# An antibody Fv against a bacterial ChrR-like cupin domain

The target, a ChrR-like cupin domain-containing protein: MKEGWFVGDFEPTAYRTPAAEVCFKHHAKGEAWATHYHAMATEINLVVRGTMRANGQEFREGDIFVVDPGEVIAPEFLSDCELVVVKVPSLPGDKYPA

The starting Fv: VH: QVQLVESGPGLVQPSQSLSITCTVSGFSLAKAIIHWVRQSPGKGLEWLGVIYVGDYIEYNAAFISRLSITKDNSKSQVFFKMNSLQPNDTAVYYCDRVGLGPVRDVYWGQGTLVTVSA VL: DVLMTQSPLSLPVSLGDQASISCRSSQTVLDEDGVNFVEWYLQKPGQSPKLLIYKASLHTYGVPDRFSGSGSGTDFTLKISRVEAEDLGVYYCFQLLHLPWTFGGGTKLEIK

The predicted pose of the binder on its target:
Amino acid sequence: MKEGWFVGDFEPTAYRTPAAEVCFKHHAKGEAWATHYHAMATEINLVVRGTMRANGQEFREGDIFVVDPGEVIAPEFLSDCELVVVKVPSLPGDKYPA
Amino acid sequence: QVQLVESGPGLVQPSQSLSITCTVSGFSLAKAIIHWVRQSPGKGLEWLGVIYVGDYIEYNAAFISRLSITKDNSKSQVFFKMNSLQPNDTAVYYCDRVGLGPVRDVYWGQGTLVTVSA
Amino acid sequence: DVLMTQSPLSLPVSLGDQASISCRSSQTVLDEDGVNFVEWYLQKPGQSPKLLIYKASLHTYGVPDRFSGSGSGTDFTLKISRVEAEDLGVYYCFQLLHLPWTFGGGTKLEIK
Repeated sequence: MKEGWFVGDFEPTAYRTPAAEVCFKHHAKGEAWATHYHAMATEINLVVRGTMRANGQEFREGDIFVVDPGEVIAPEFLSDCELVVVKVPSLPGDKYPA
Repeated sequence: QVQLVESGPGLVQPSQSLSITCTVSGFSLAKAIIHWVRQSPGKGLEWLGVIYVGDYIEYNAAFISRLSITKDNSKSQVFFKMNSLQPNDTAVYYCDRVGLGPVRDVYWGQGTLVTVSA
Repeated sequence: DVLMTQSPLSLPVSLGDQASISCRSSQTVLDEDGVNFVEWYLQKPGQSPKLLIYKASLHTYGVPDRFSGSGSGTDFTLKISRVEAEDLGVYYCFQLLHLPWTFGGGTKLEIK
């Protein structure tokens, strides 16, 4: 698994495909986030556990939010959070500093 | 095509405020990330802050108590204000723009020299 | 704050020489997704800095192939395979992983 990524166009992976990347991520309450963007991929975030805020909106367990290509989001983790992140398509290296 | 032009006062008295306007062209300010950086002989290049798409702002913690960054998308202008200037704040102040494409693209303005008199 | 230490501070060369500039960070700048948030800038006399390399090794627009960046984590290198007159100036590394984002102190590439 590449840094919690278990599906995508990379090695090692549980299932190799160019169609999507999927990972499971943990974030600590108050964790500092390096602000970044994706140039090509759409990022879809499912909050599995915890509460977070992004762009003035709160998200909690079961909530989904989408980050379009080129969008910058500065998340704030109000608790320990667990997320499933899906990126479509799988483009390793499609992460840029802000 | 991309241009950033910093416009500042040149000379500032100690304890006064500094206001710099970064006027941009060749891109939509609403869809851009703008950083502020200064360069001085004693401290080199220092990152001061950033205003993101969606108006989120990050400041360098060393400056957060006296620094304010705002923008007006309709005027294509970013505003930098820093209070309580001292002689060691003498520097060239830059704004730069980060493009959001798949090739990282960072354009710096020419900079504006700000001198804080002793 | 993350300290970015460059060496050498001054690098005298003859045109056509290979040049190598080192940058070391006091903390890793490799993120959780395996991306190195390190950039290299060139500042020519009287000009503002200009981006050359991002993500430790990738070229921005218009950067000649004689420039190459390498390294990961805390140790990074910029190489120029054959120095030309237009390459002279001060090179800065820059990390963008840890706030506040920080520059190296610079390496001056100059003629012997």

The site consisted mostly of loops. The target's tail, Gly93 to Ala98, met both antibody chains. CDR-L1 faced Trp5, Lys25 and Lys95, CDR-H3 lay against Tyr37, Ala39 and Gly70, and CDR-H2 covered Thr35, Val72 and Ala74.

Structures and binding changes alike came from a prediction model's assessment of each variant, with nothing measured. Each trial was built on and compared with the best design so far, called the reference. Numbering is sequential along each chain; residues marked VH or VL belong to the antibody, and all others to the target.

## The light-chain loops and CDR-H3

In trial 1, isoleucine in place of VL Asp33 was predicted to impair binding. The aspartate had formed salt bridges with Lys25 and Lys95 and a hydrogen bond to Trp5. Isoleucine can do neither, so the swap probably left these polar groups short of a partner. The variant could not be placed reliably on the target.

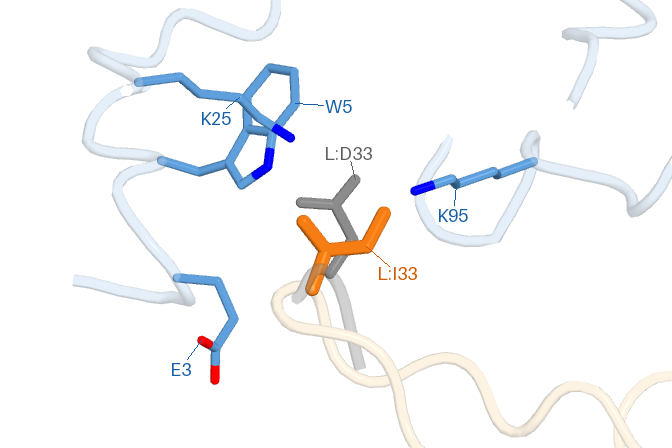
Isoleucine in place of VL Asp33, laid onto the reference pose near Trp5, Lys25 and Lys95, with the old side chain gray, the new one orange and the target's residues blue. Each close-up shows one of several predicted models, with close polar atoms joined by dashes; the description keeps to bonds found in a majority of the models.

Trial 2 combined proline in place of VH Gly101 with asparagine in place of VL Gly34, giving a much poorer predicted binder. VH Gly101 had only grazed Tyr37, Ala39 and Tyr96, and VL Gly34 had no lasting contact. Glycine allows backbone shapes that other residues resist, so either swap may have distorted its loop, but no dependable pose emerged to show this.

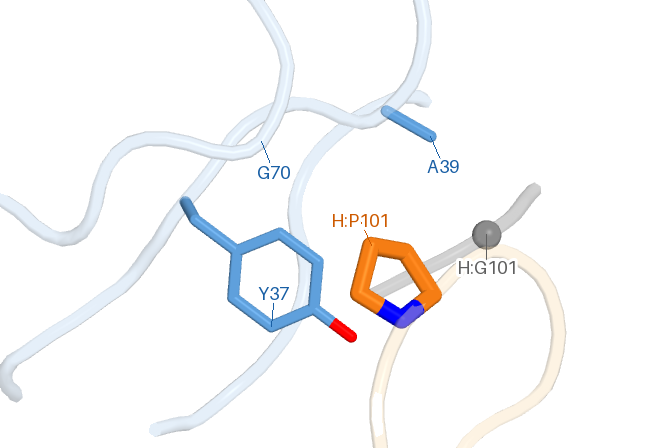
Proline in place of VH Gly101, with Tyr37, Ala39 and Gly70.

Alanine in place of VH Tyr56 and isoleucine in place of VL Lys55, in trial 3, were predicted to impair binding severely. The tyrosine had rested on Ala74, while the lysine had lain against Tyr96 and hydrogen-bonded to the backbone of Gly93 and Lys95. Alanine lacks the ring's reach, and isoleucine has no side-chain donor. Either loss could explain why the pose became uncertain.

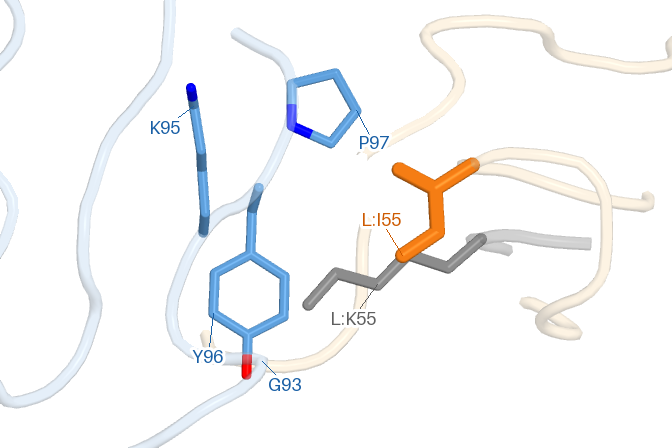
Isoleucine in place of VL Lys55, with Gly93, Lys95, Tyr96 and Pro97.

With glycine in place of VL Glu32, trial 4 produced a better predicted binder. Salt bridges to Lys25 and Lys95 gave way to a hydrogen bond from the glycine's backbone to Lys25. New packing also appeared, of VL Asp33 on Trp33 and of VL Phe37 and VL Leu97 on Ala34. With aspartates on both sides still serving the lysines, the glutamate may have been surplus, and its removal seemingly let the loop settle closer. This design became the reference.

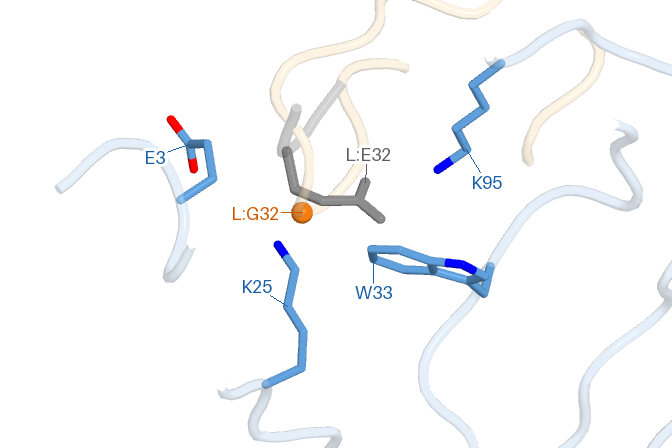
Glycine in place of VL Glu32, with Glu3, Lys25, Trp33 and Lys95.

## Around the heavy chain's contacts

Trial 5 introduced glutamine in place of VH Tyr52 and methionine in place of VH Arg104, and was a far poorer predicted binder. The tyrosine had packed against Thr35, Val72 and Ala98, which glutamine merely brushed. Methionine kept the arginine's packing on Pro97 but lost its hydrogen bond to that residue's backbone. Both losses were plausible causes, and the trial could not separate them.

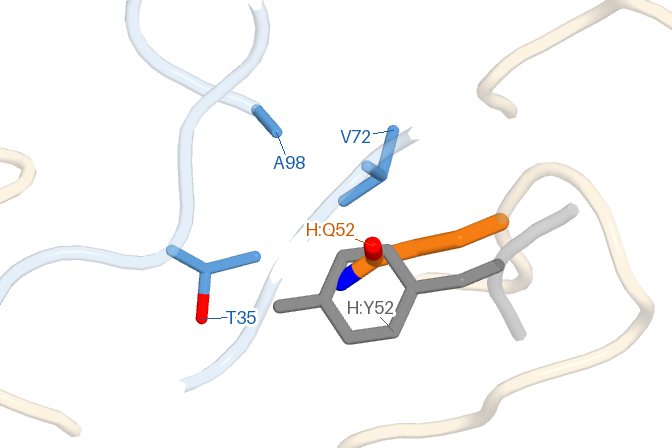
Glutamine in place of VH Tyr52, with Thr35, Val72 and Ala98.

Tyrosine in place of VH Val98, together with threonine in place of VH Pro102, was predicted to impair binding in trial 6. The valine had lightly touched Pro97 and Ala98, whereas tyrosine found no stable contact. Threonine kept the proline's packing on Ala39 and backbone hydrogen bond to Tyr96, and added Met40. VH Tyr52 also gained a bond to the Ala98 backbone. These contacts did not explain the decline; lost loop rigidity or a poorly accommodated ring might.

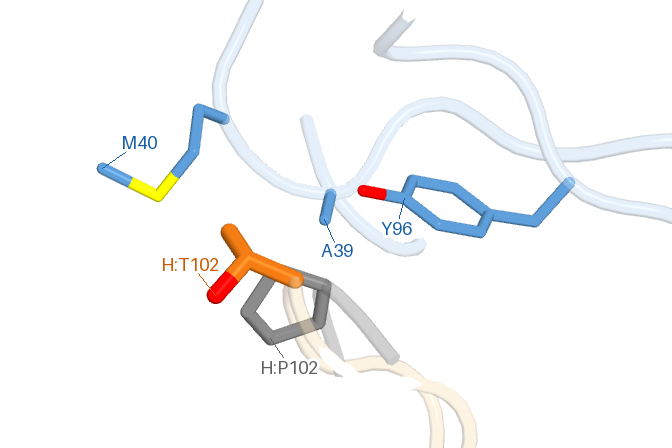
Threonine in place of VH Pro102, with Ala39, Met40 and Tyr96.

Trial 7, with phenylalanine in place of both VH Tyr52 and VL Gly34, yielded a poorer predicted binder. The VH ring still covered Thr35, Val72 and Ala98. The VL ring packed on Lys2 and Glu3, where glycine had only skimmed Glu3. VH Arg104 gained a bond to the Ala98 backbone and VL Asp33 packed on Lys95, but VL Gly32 lost its hydrogen bond to Lys25, suggesting that CDR-L1 had shifted.

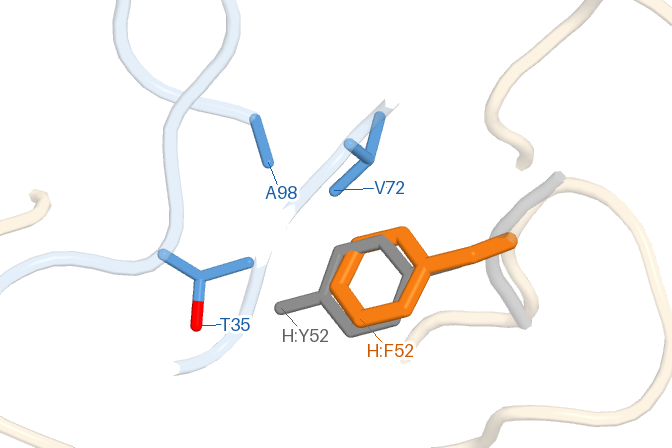
Phenylalanine in place of VH Tyr52, with Thr35, Val72 and Ala98.

In trial 8, leucine in place of VH Gly101 and arginine in place of VL Gly34 were predicted to impair binding greatly. In this reference, the VH Gly101 backbone was hydrogen-bonded to Tyr37, and VL Gly34 lay just within reach of Glu3. No reliable pose was found. As in trial 2, adding side chains at these glycines may have crowded or reshaped a loop.

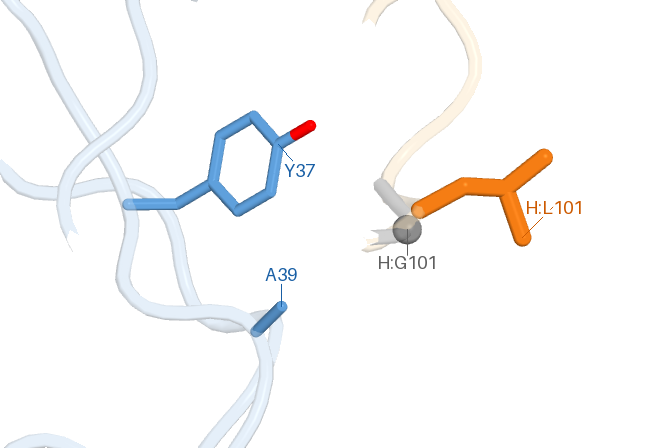
Leucine in place of VH Gly101, with Tyr37 and Ala39.

Trial 9 tested phenylalanine in place of VH Tyr52 alone, and predicted binding was essentially unchanged. Packing on Thr35, Val72 and Ala98 persisted, while VH Arg104 gained a bond to the Ala98 backbone and VL Trp101 met Thr35. The hydroxyl therefore seemed dispensable, which pointed to the VL Gly34 swap as the likely liability in trial 7. The reference stayed as it was.

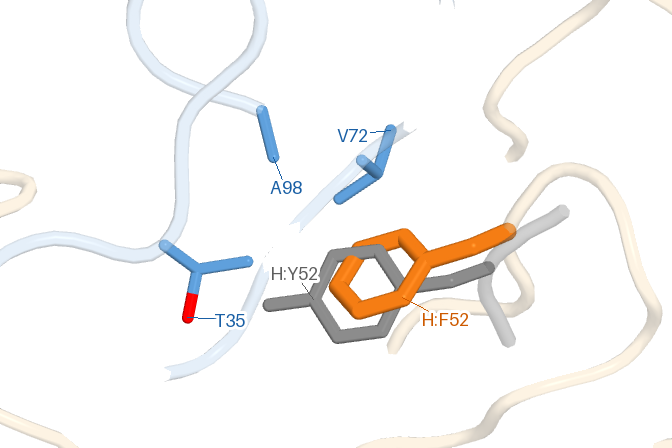
Phenylalanine as the sole swap, in place of VH Tyr52, with Thr35, Val72 and Ala98.

## Along the target's tail

Arginine in place of VL Gly34 and isoleucine in place of VL Leu96 made trial 10 a much poorer predicted binder. Arginine turned a glancing contact with Glu3 into packing and a salt bridge, and isoleucine sat on Pro97 as leucine had. Yet the bond from VL Gly32 to Lys25 vanished, as in trial 7. A side chain at VL position 34 may have disturbed the loop by more than the salt bridge repaid, although the branched isoleucine could also have contributed.

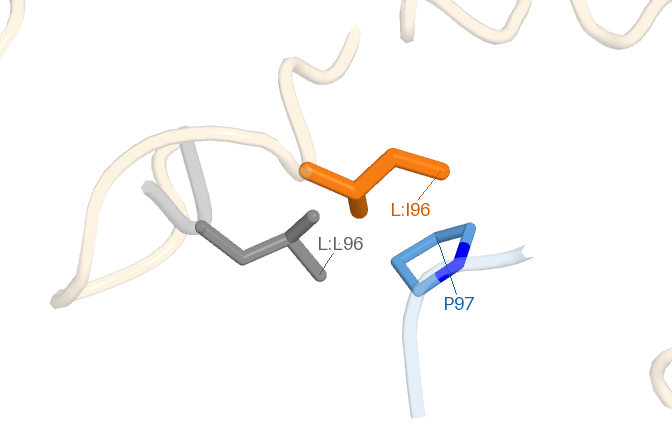
Isoleucine in place of VL Leu96, with Pro97.

Trial 11 paired proline in place of VL Asp33 with serine in place of VL Glu39, and was predicted to impair binding sharply. The pose was too uncertain to interpret. Proline could not reproduce the aspartate's bonds to Trp5, Lys25 and Lys95, and might have upset its packing on Trp33. VL Glu39 had scarcely reached Pro97. Trial 1 made the lost aspartate a likely cause, without clearing the serine.

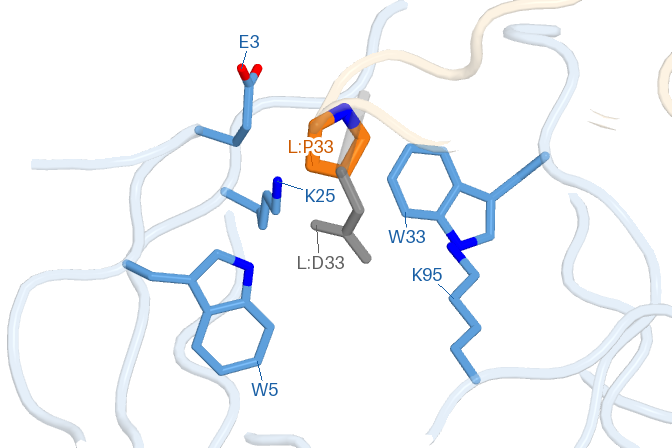
Proline in place of VL Asp33, laid onto the reference pose near Trp5, Lys25, Trp33 and Lys95.

A far poorer predicted binder came from trial 12, which put tyrosine in place of VH Pro102 and histidine in place of VL Glu39. The proline had fitted against Ala39 with its backbone bonded to Tyr96, while the glutamate lay at the fringe of Pro97. Either new ring might have been hard to accommodate beside the tail, but without a trustworthy pose the cause remained open.

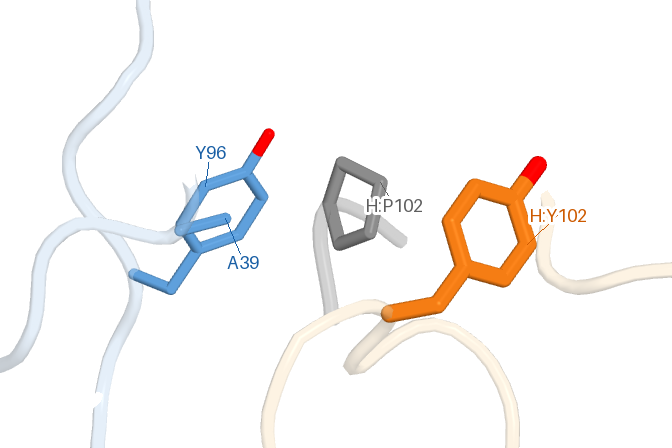
Tyrosine in place of VH Pro102, laid onto the reference pose near Ala39 and Tyr96.

In trial 13, lysine in place of VL Tyr54 was by itself predicted to impair binding severely. This framework tyrosine had packed against Tyr96, and the variant had no well-defined pose. A flexible, charged chain is a poor substitute for a flat ring, so that aromatic contact probably helped to seat the tail.

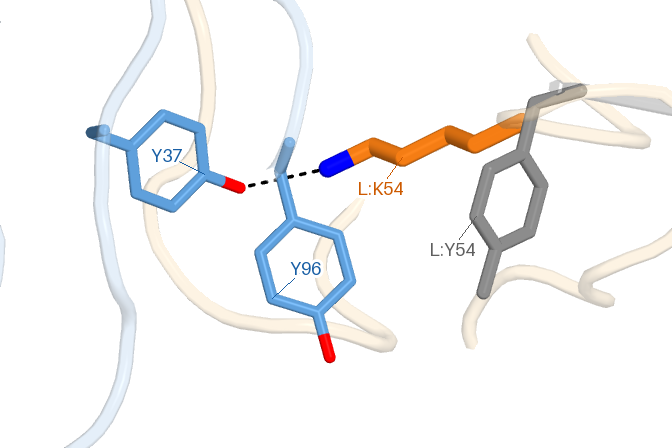
Lysine in place of VL Tyr54, with Tyr37 and Tyr96.

Trial 14 used isoleucine in place of VH Leu100 and arginine in place of VL Tyr54, and was also a much poorer predicted binder. Again the complex could not be modelled with confidence. The leucine had rested on Tyr37 and Gly70, a fit that branching nearer the backbone could alter. However, arginine repeated the exchange of a ring for a positive charge beside Tyr96, which might alone have sufficed.

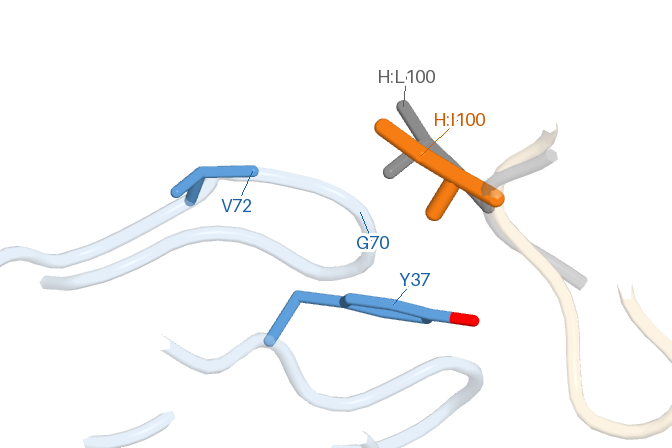
Isoleucine in place of VH Leu100, with Tyr37, Gly70 and Val72.

## CDR-H2 and the aromatic position in CDR-L1

Asparagine in place of VH Val53 and tryptophan in place of VL Phe37 were predicted to improve binding in trial 15. Valine had made no consistent contact, whereas the asparagine hydrogen-bonded to the Gly70 backbone. Tryptophan's broader ring kept Ala34, Lys95 and Pro97 and added Tyr96, on which VL Lys55 no longer packed. VL Asp31, VL His98 and VL Trp101 gained packing on Trp33, Ala32 and Thr35, respectively. Either swap could have helped, and both passed into the new reference.

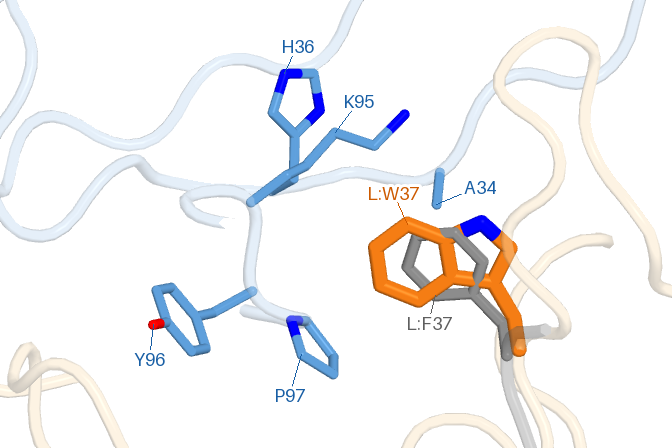
Tryptophan in place of VL Phe37, with Ala34, Lys95, Tyr96 and Pro97.

Trial 16, with phenylalanine in place of VH Tyr52 and methionine in place of VH Glu58, gave a better predicted binder. The ring kept Thr35 and Val72 but traded Ala98 for Ala74. Methionine gave up the glutamate's hydrogen bond to Thr35 and also packed on Ala74, while VH Tyr56 gained packing and a hydrogen bond at the Gly56 backbone. Nonpolar side chains plausibly suited this patch. Trial 9 hinted that methionine mattered more, though it used an earlier reference. Both swaps were kept.

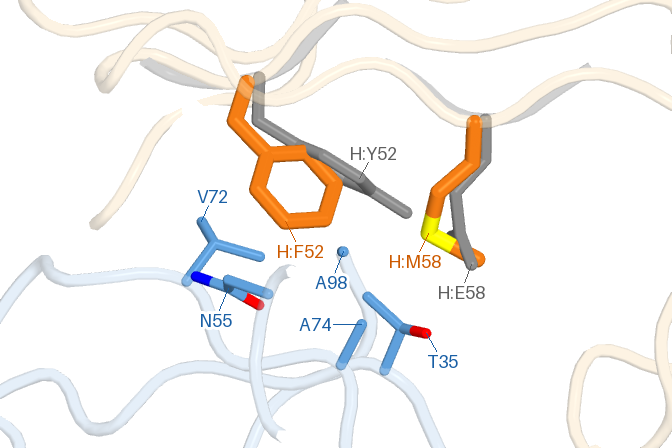
Phenylalanine in place of VH Tyr52 and methionine in place of VH Glu58, with Thr35, Val72 and Ala74.

## The complex and what the target wants

The design from trial 16 was the best overall, a far better predicted binder than the start, with a confidently modelled interface. It carried VH Phe52, VH Asn53, VH Met58, VL Gly32 and VL Trp37.

Its sequence: VH: QVQLVESGPGLVQPSQSLSITCTVSGFSLAKAIIHWVRQSPGKGLEWLGVIFNGDYIMYNAAFISRLSITKDNSKSQVFFKMNSLQPNDTAVYYCDRVGLGPVRDVYWGQGTLVTVSA VL: DVLMTQSPLSLPVSLGDQASISCRSSQTVLDGDGVNWVEWYLQKPGQSPKLLIYKASLHTYGVPDRFSGSGSGTDFTLKISRVEAEDLGVYYCFQLLHLPWTFGGGTKLEIK

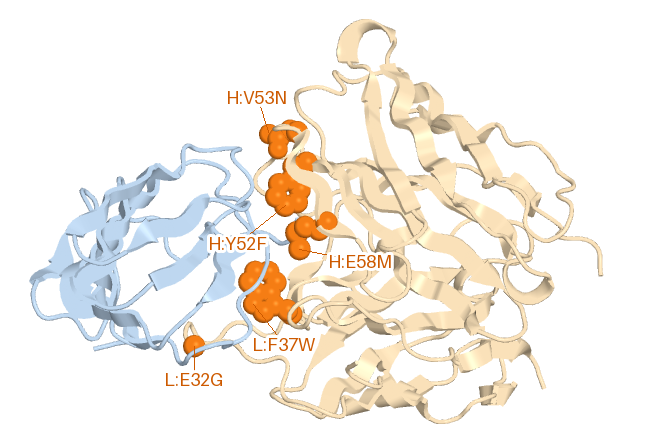
The whole final complex, with the target pale blue, the binder pale orange and the side chains that differ from the start as orange spheres.

Facing Trp5, Lys25 and Lys95, the predictions favored aspartate at VL 33 between glycines at VL 32 and 34. Along the tail, they favored tyrosine at VL 54 against Tyr96. Less certainly, because the swaps were paired, they favored tryptophan at VL 37 and backbone hydrogen-bond donors at VL Lys55 and VH Arg104.

Over Thr35, Val72 and Ala74, the preferred designs had an aromatic ring at VH 52 and methionine at VH 58, with VH Tyr56 alongside and VH Asn53 reaching Gly70. They retained VH Leu100, VH Gly101 and VH Pro102 against Tyr37 and Ala39, though none was tested alone.

The predictions argued against removing the charge at VL 33, putting a positive charge at VL 54, or adding a side chain at VL 34, even one that made new contacts.